# Reading the interface between a minibinder and archaeal eS17

A histidine juts from a helix near the beginning of eS17, a protein of the small ribosomal subunit in Archaea. Around its ring lie positively charged arginines, a strip of hydrophobic side chains and, farther across, a loop bearing a glutamate. This surface was the site for a helical minibinder of 86 residues.

Target sequence: MGRIRQGHVKRAARMLLETYPDKFSTDYEQNQHVLDELAIIESKPLKNRIAGYIVTLLKQKTKEV

Starting binder sequence: HLFDFFLLLARSVGDAEALRLAKDGEAVYDKYMSSDEGPSDRELNNMIDGLFSAVYRLKAGGVSDEDADTVEAIVVIAYIDLLAKQ

The predicted pose of the binder on its target:
């Protein structure tokens, strides 16, 4: 049950990044504003988790290059 | 199955309307993910409205904030998958 919770949040974040790659960045506050503009996420704690995980994904991508 | 956890929580809360709304959203999702066609904007918006109504009912029924956030993430996934079918 706990792994399902983290898996869905991470999957949502990856899909959002893939859908709007030019809108997101390693700037956490910018990612929060982008998610606000999309207006698809109502829970602020969820929005913050997704914004933070997108920063993580982008930093991992930079290290792989 | 993407909606498994959503349906589990709706059943455990015992809210028949939340369960109906979650099942309706799953049916729309499954229909278009198994099809070459995508939903109209109206059908997509109706699905999302119904699913968020179900999330709200789960919260009112005492589902934890963490579990409600997980279910909301499921709704986001379903939305993005279907948006790509348009």
């Amino acid at each position: 049950m706990g792994r399902i919770r983290q898996g869905h949040v991470k999957r949502a974040a990856r899909m959002l990044l893939e859908t709007y790659p030019d809108k997101f960045s390693t700037d956490y506050e910018q990612n929060q504003h982008v998610l606000d503009e999309l207006a698809i996420i109502e829970s602020k704690p969820l929005k913050n988790r997704i914004a933070g995980y997108i920063v993580t994904l982008l930093k991992q991508k930079t290290k792989e290059v | 199955h993407l909606f498994d956890f959503f349906l589990l929580l709706a059943r455990s809360v015992g809210d028949a309307e939340a369960l109906r709304l979650a099942k309706d959203g799953e049916a729309v999702y499954d229909k278009y993910m198994s099809s070459d066609e995508g939903p109209s904007d109206r059908e997509l918006n109706n699905m999302i409205d119904g699913l968020f109504s179900a999330v709200y009912r789960l919260k009112a029924g005492g589902v934890s904030d963490e579990d409600a956030d997980t279910v909301e993430a499921i709704v986001v996934i379903a939305y993005i998958d279907l948006l790509a079918k348009q």

The starting binder met the target mainly through its fourth helix, which lay along target residues Arg5 to Leu16 and also reached Ile40, Glu42, Ser43 and Leu46. Each variant carried one replacement in the binder and was compared with the current lead, the best design up to that point. All structures and outcomes here came from a structure prediction model, not from measurement, and real binding may differ.

## 1. Asp67→Tyr

In the starting design, Asp67 sat on the binder's fourth helix without any consistent contact with the target. With tyrosine there, computed binding went down sharply, and the starting design remained the lead. The model could no longer place the binder reliably. The starting contacts did not explain this, although removing a negative charge near an arginine-rich part of the target may have contributed.

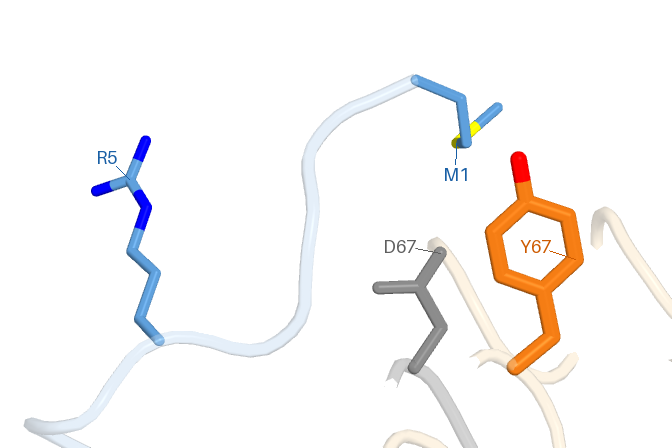
Asp67→Tyr is shown with target Met1 and Arg5, with the old side chain in gray, the new one in orange and the target's residues in blue. Each close-up shows one of several predicted models, with close polar atoms joined by dashes; a bond that most other predictions lack is treated as absent in the text.

## 2. Asp81→Met

Farther along the same helix, methionine replaced Asp81, which had formed a salt bridge with target Arg11 and rested against target Met15. The variant underperformed badly in silico. No dependable binding arrangement emerged. The missing salt bridge need not have been the cause, since a long hydrophobic side chain may itself have been unwelcome at this position.

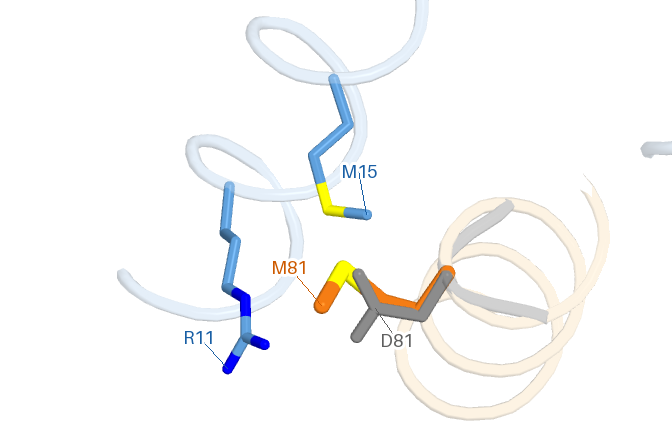
Asp81→Met is shown with target Arg11 and Met15, the variant superimposed on the earlier design's pose.

## 3. Ile80→Trp

Binder Ile80, which lay against Met15 and Leu16 of the target helix, was exchanged for tryptophan. Predicted affinity was far lower, and the replacement was dropped. The binder's placement became uncertain. Both side chains are hydrophobic, so the likelier difficulty was fitting a broad, rigid double ring into space that had held a compact side chain.

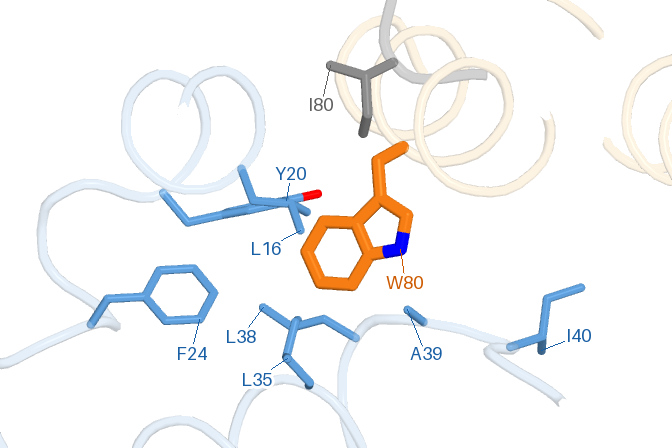
Ile80→Trp is shown with target residues including Leu16, Tyr20, Phe24 and Ile40.

## 4. Tyr56→Arg

On the binder's third helix, arginine took the place of Tyr56, which had no regular partner on the target. Computed binding went up greatly, and this variant became the current lead. Arg56 formed a salt bridge with Glu42 in the target's loop. Its long, flexible side chain and positive charge probably let it engage a carboxylate that the neutral tyrosine had left unused.

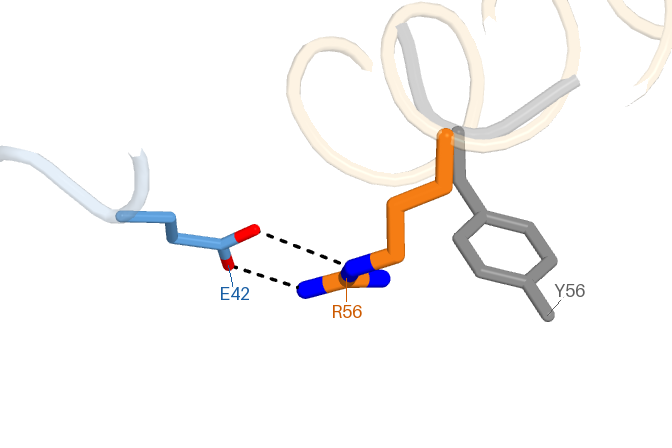
Tyr56→Arg is shown with target Glu42.

## 5. Ile74→Ala

Ile74, on the binder's fourth helix, leaned on target His8 and was shortened to alanine. The replacement was expected to reduce affinity and was not kept. Ala74 only grazed the histidine. Although histidine is polar, its flat ring offers a packing surface, and a single methyl group probably covered too little of it.

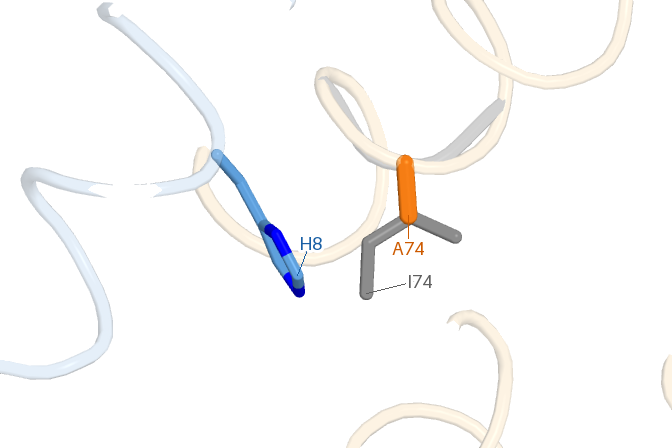
Ile74→Ala is shown beside target His8.

## 6. Ile80→Leu

Binder Ile80, in contact with target Met15 and Leu16, was changed to its isomer leucine. This variant outperformed the current lead in silico and took its place, carrying both Arg56 and Leu80 forward.

Leu80 kept the old contacts and also reached target Thr19, while binder Glu72 gained packing against target Ile41. Leucine branches one carbon farther from the backbone than isoleucine does, which may have put its methyl groups in a better position. Taken with the tryptophan result, this suggested that the patch rewarded shape more than bulk.

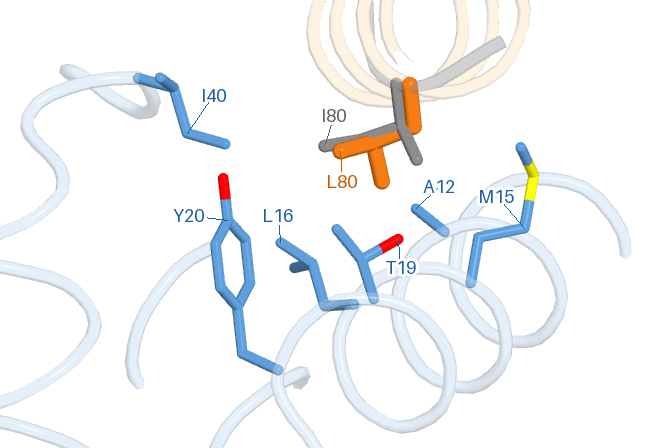
Ile80→Leu is shown with target Ala12, Met15, Leu16, Thr19, Tyr20 and Ile40.

## 7. Leu83→Ile

The reverse exchange was made near the end of the binder's fourth helix, where Leu83 lightly brushed target Thr19 and Tyr20. Predicted affinity was essentially unchanged, so leucine stayed. Ile83 made the same glancing contacts, though binder Val76 lost its contact with target Leu16. Branching probably mattered little at the rim of the interface, where neither isomer was closely enclosed by the target.

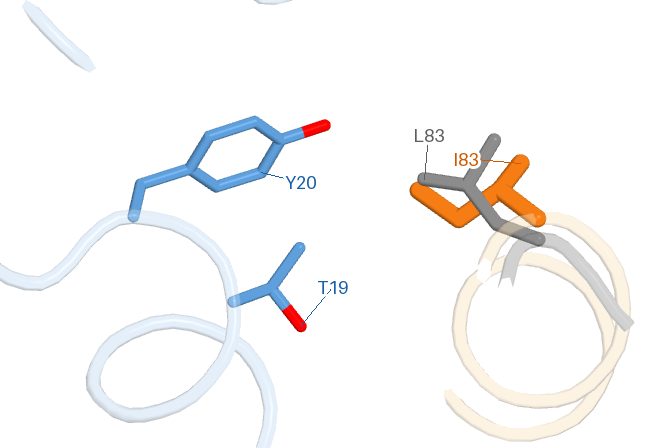
Leu83→Ile is shown near target Thr19 and Tyr20.

## 8. Leu8→Tyr

In the binder's first helix, Leu8 had only a faint contact with target Met1 before it was replaced by tyrosine. Computed binding held about level, and the lead was retained. Tyr8 found no lasting partner on the target. Apparently there had been little to lose here, and the aromatic ring added nothing useful.

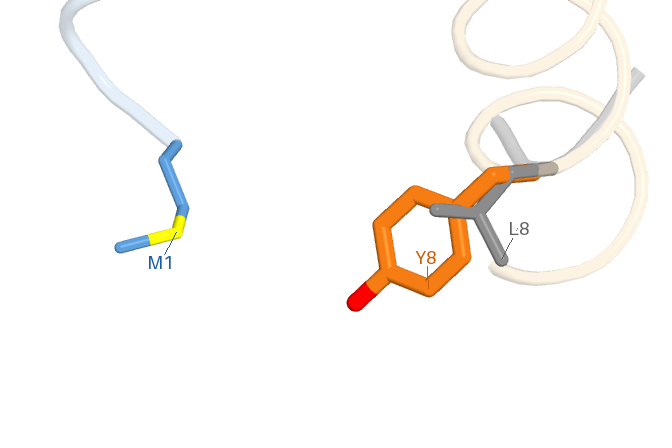
Leu8→Tyr is shown with target Met1.

## 9. Glu72→Arg

Arginine was substituted for Glu72 on the binder's fourth helix. The glutamate had hydrogen-bonded to the backbone of target Glu42 and Ser43 while nestling against target Ile41, Glu42 and Leu46. The variant was expected to be a much weaker binder and was set aside.

The model gave no trustworthy arrangement for the complex. A positive charge might seem a good match for target Glu42, but the old hydrogen bonds went to the loop's backbone. A carboxylate can accept such bonds from backbone NH groups, whereas arginine's side chain is a donor and probably could not stand in.

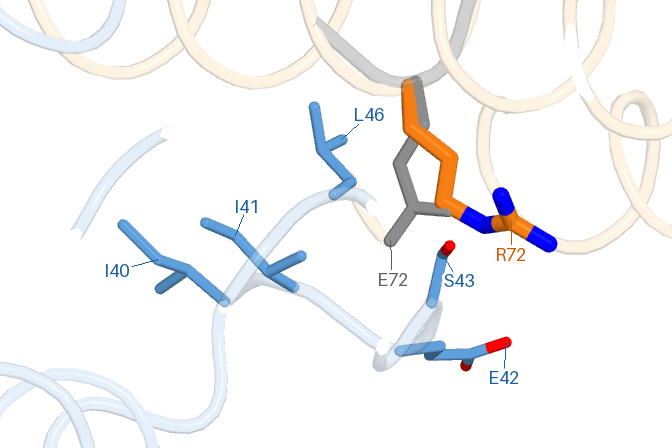
Glu72→Arg is shown with target Ile40 to Ser43 and Leu46, the variant superimposed on the earlier design's pose.

## 10. Asp67→Glu

In the current lead, unlike the starting design, binder Asp67 formed a salt bridge with target Arg5. Lengthening it to glutamate lowered predicted affinity, and aspartate was kept. Glu67 scarcely met Arg5, and the contacts of binder Val76 with target Leu16 and of binder Leu80 with target Thr19 disappeared. Because the charge was unchanged, the extra methylene probably spoiled the geometry. Both replacements at this position were consistent with a preference for a short acidic side chain.

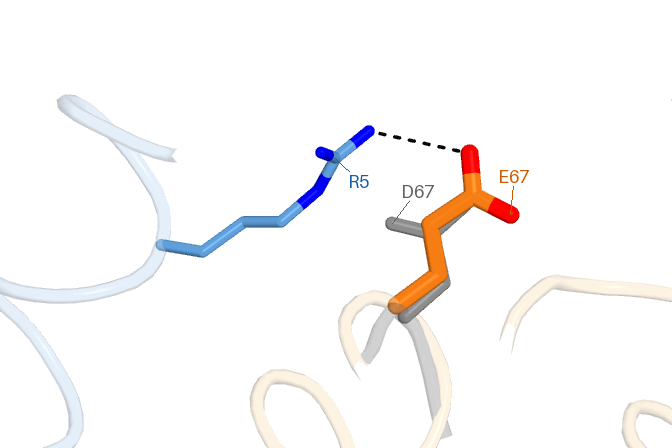
Asp67→Glu is shown beside target Arg5.

## 11. Thr70→Met

One helical turn along, binder Thr70 sat against target Arg5 and His8 and was replaced by methionine. The variant underperformed the current lead in silico.

Met70 kept those partners and added target Ile4, and binder Ala73 picked up target Leu46. However, the salt bridge from binder Asp67 to target Arg5 was lost, and binder Val76 and Leu80 parted from target Leu16 and Thr19, respectively. The longer side chain may have nudged the helix, buying local packing at the expense of the fit elsewhere.

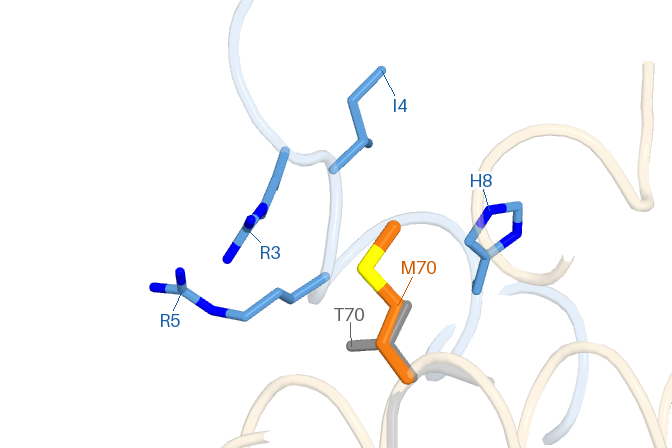
Thr70→Met is shown with target Arg3, Ile4, Arg5 and His8.

## 12. Ile77→Tyr

Tyrosine replaced binder Ile77, which occupied the middle of the interface among target His8, Arg11, Ala12 and Met15. Computed binding fell steeply, leaving the lead as it was.

Tyr77 retained Arg11 and Met15 but no longer met His8 or Ala12. Binder Val76 lost target Ala12 and Leu16, and binder Glu72 lost target Ile41, although binder Ala73 gained target Leu46. The small target alanine probably left a hollow that suited isoleucine but could not admit an aromatic ring without disturbing the neighbors.

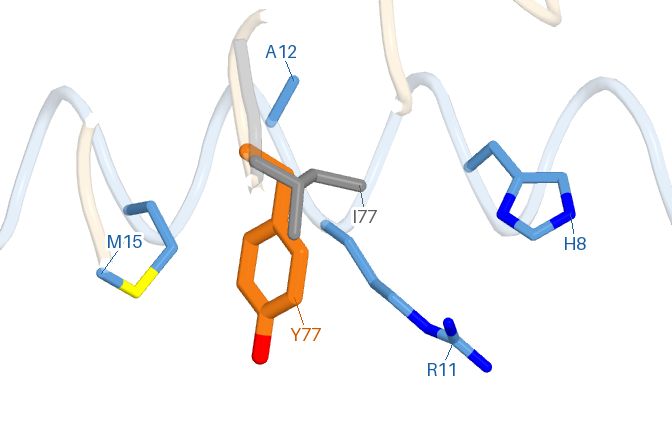
Ile77→Tyr is shown with target His8, Arg11, Ala12 and Met15.

## 13. Phe52→Met

On the binder's third helix, Phe52 rested against target Glu42 and was changed to methionine. This replacement was expected to enhance affinity, and it joined Arg56 and Leu80 in the new lead. Met52 touched the same glutamate, so the contacts alone did not account for the gain. A flexible side chain may simply have followed the contour of the loop more closely than a rigid ring.

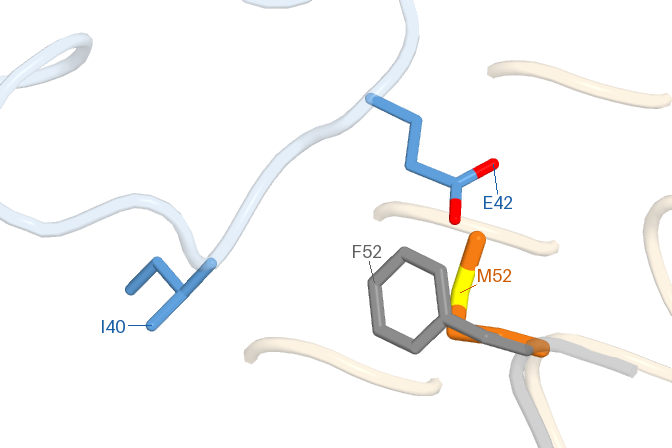
Phe52→Met is shown with target Ile40 and Glu42.

## 14. Glu72→Val

Binder Glu72, still hydrogen-bonded to the target loop's backbone and tucked against target Ile41, Glu42 and Leu46, was replaced by valine. Predicted affinity was far below that of the current lead. The binder adopted a different pose, with Val72 against target Thr19. Valine's side chain cannot form hydrogen bonds, so the move suggested that the glutamate had helped to fix the orientation of the whole binder.

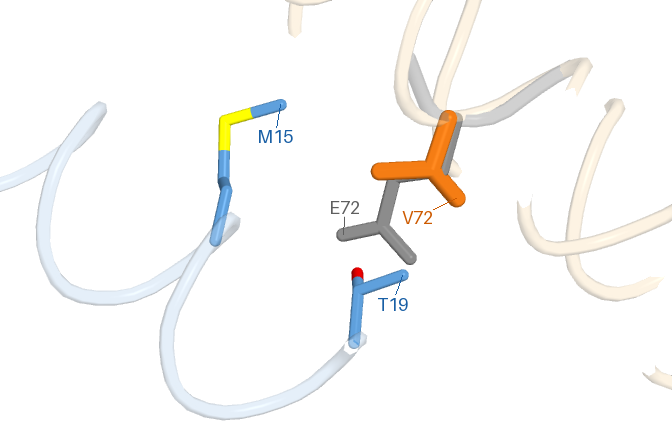
Glu72→Val is shown with target Met15 and Thr19, the old binder superimposed on the new pose.

## 15. Glu72→His

Histidine was also tried in place of binder Glu72, the partner of the backbone at target Glu42 and Ser43. In silico, the variant underperformed by a wide margin, and glutamate stayed.

His72 lay against target Ile41, Glu42, Ser43 and Leu46 but lacked the backbone hydrogen bonds, and binder Val76 lost touch with target Ile41. Filling the space was apparently not enough. Together, the arginine, valine and histidine variants pointed to a need for a well-placed carboxylate.

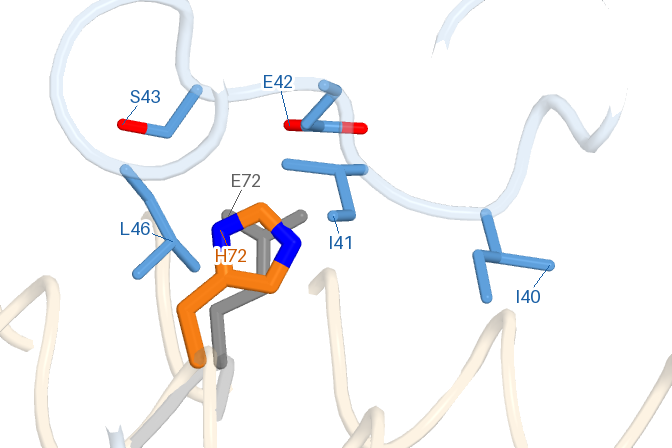
Glu72→His is shown with target Ile40 to Ser43 and Leu46.

## 16. Ile77→Trp

Binder Ile77, surrounded by target His8, Arg11, Ala12 and Met15, was exchanged for tryptophan. The result was expected to be a far weaker binder and was not carried forward. The model could not settle on a convincing complex. As with tyrosine, the likely cause was too much rigid bulk where the two helices approached closely.

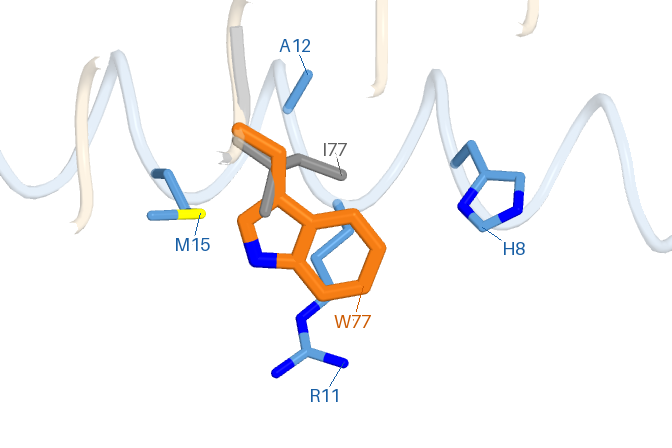
Ile77→Trp is shown with target His8, Arg11, Ala12 and Met15.

## 17. Asp81→Gly

Glycine replaced binder Asp81, which was paired with target Arg11 in a salt bridge. Computed binding hardly moved, and the lead kept its aspartate.

Gly81 had only a slight contact with target Met15. Elsewhere, binder Phe5 gained target Ile4, while binder Val76 lost target Ile41. The salt bridge therefore appeared dispensable, at least in this lead. The earlier result with methionine may have reflected what was added more than what was removed, although that variant was built on the starting design.

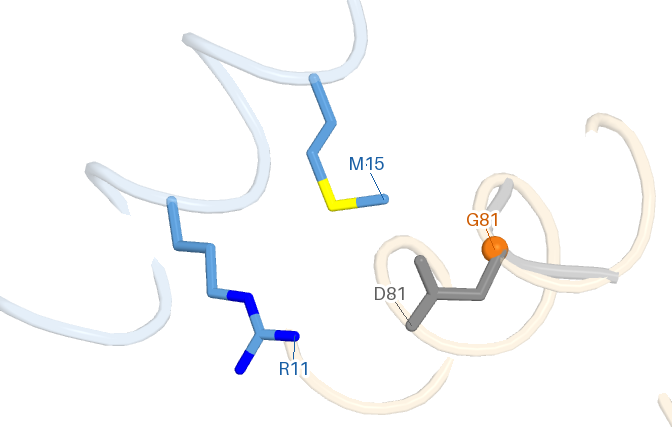
Asp81→Gly is shown with target Arg11 and Met15.

## 18. Ala16→Ser

Ala16, on the binder's second helix, made no persistent contact with the target and was changed to serine. Predicted affinity stayed about the same, and the replacement was not adopted. Ser16 was likewise out of contact, so its added hydroxyl presumably had little bearing on the interface.

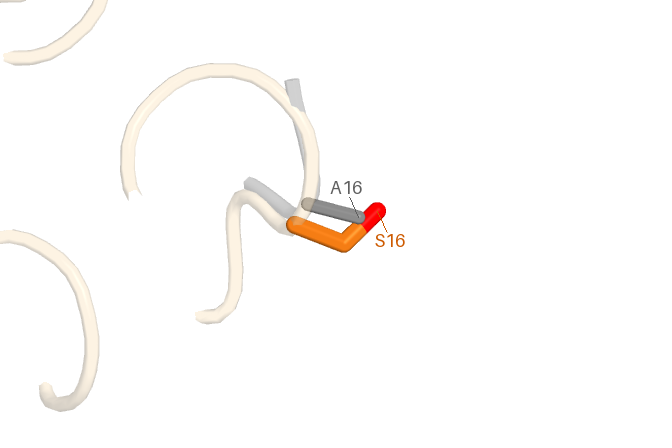
Ala16→Ser is shown with no target residue near enough to draw.

## What the predictions favor at this site

The best design overall was variant 13, which combined Phe52→Met/Tyr56→Arg/Ile80→Leu. Its predicted affinity was far higher than that of the starting design, and its interface was modelled with confidence.

Final binder sequence: HLFDFFLLLARSVGDAEALRLAKDGEAVYDKYMSSDEGPSDRELNNMIDGLMSAVRRLKAGGVSDEDADTVEAIVVIAYLDLLAKQ

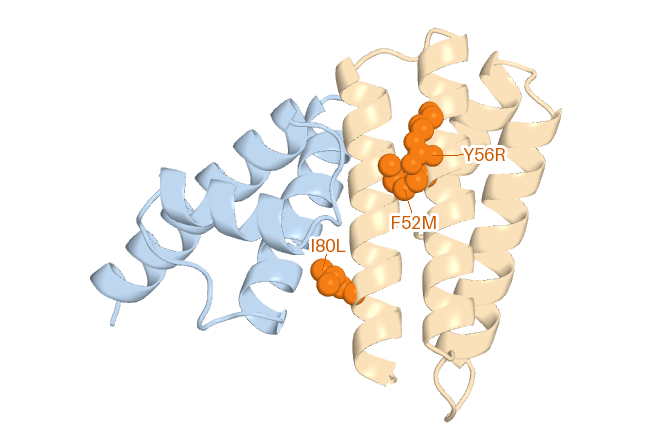
The whole final complex is shown with the target in pale blue, the binder in pale orange and the side chains that differ from the start as orange spheres.

The predictions favored a binder helix with a closely fitted aliphatic face. Ile77 belonged over target Ala12, Ile74 against target His8, and Leu80 across target Met15, Leu16 and Thr19. Binder Ala73, Val76 and Tyr79 completed this hydrophobic surface, and binder Asp69 hydrogen-bonded to target Ser43, though none of these four was varied.

Around that face, the predictions favored precisely placed polar groups: glutamate at binder position 72 for the target loop's backbone, arginine at 56 for target Glu42, and a short aspartate at 67 for target Arg5. A compact threonine was preferred at binder position 70 and a flexible methionine at 52. The replacements tried at binder positions 8, 16 and 83 made little difference, and position 81 tolerated glycine.

The binder changes to avoid, on this computed evidence, were large aromatic rings at 77 or 80, loss of the carboxylate at 72, larger side chains at 67 or 70, trimming 74 to alanine, and methionine at 81.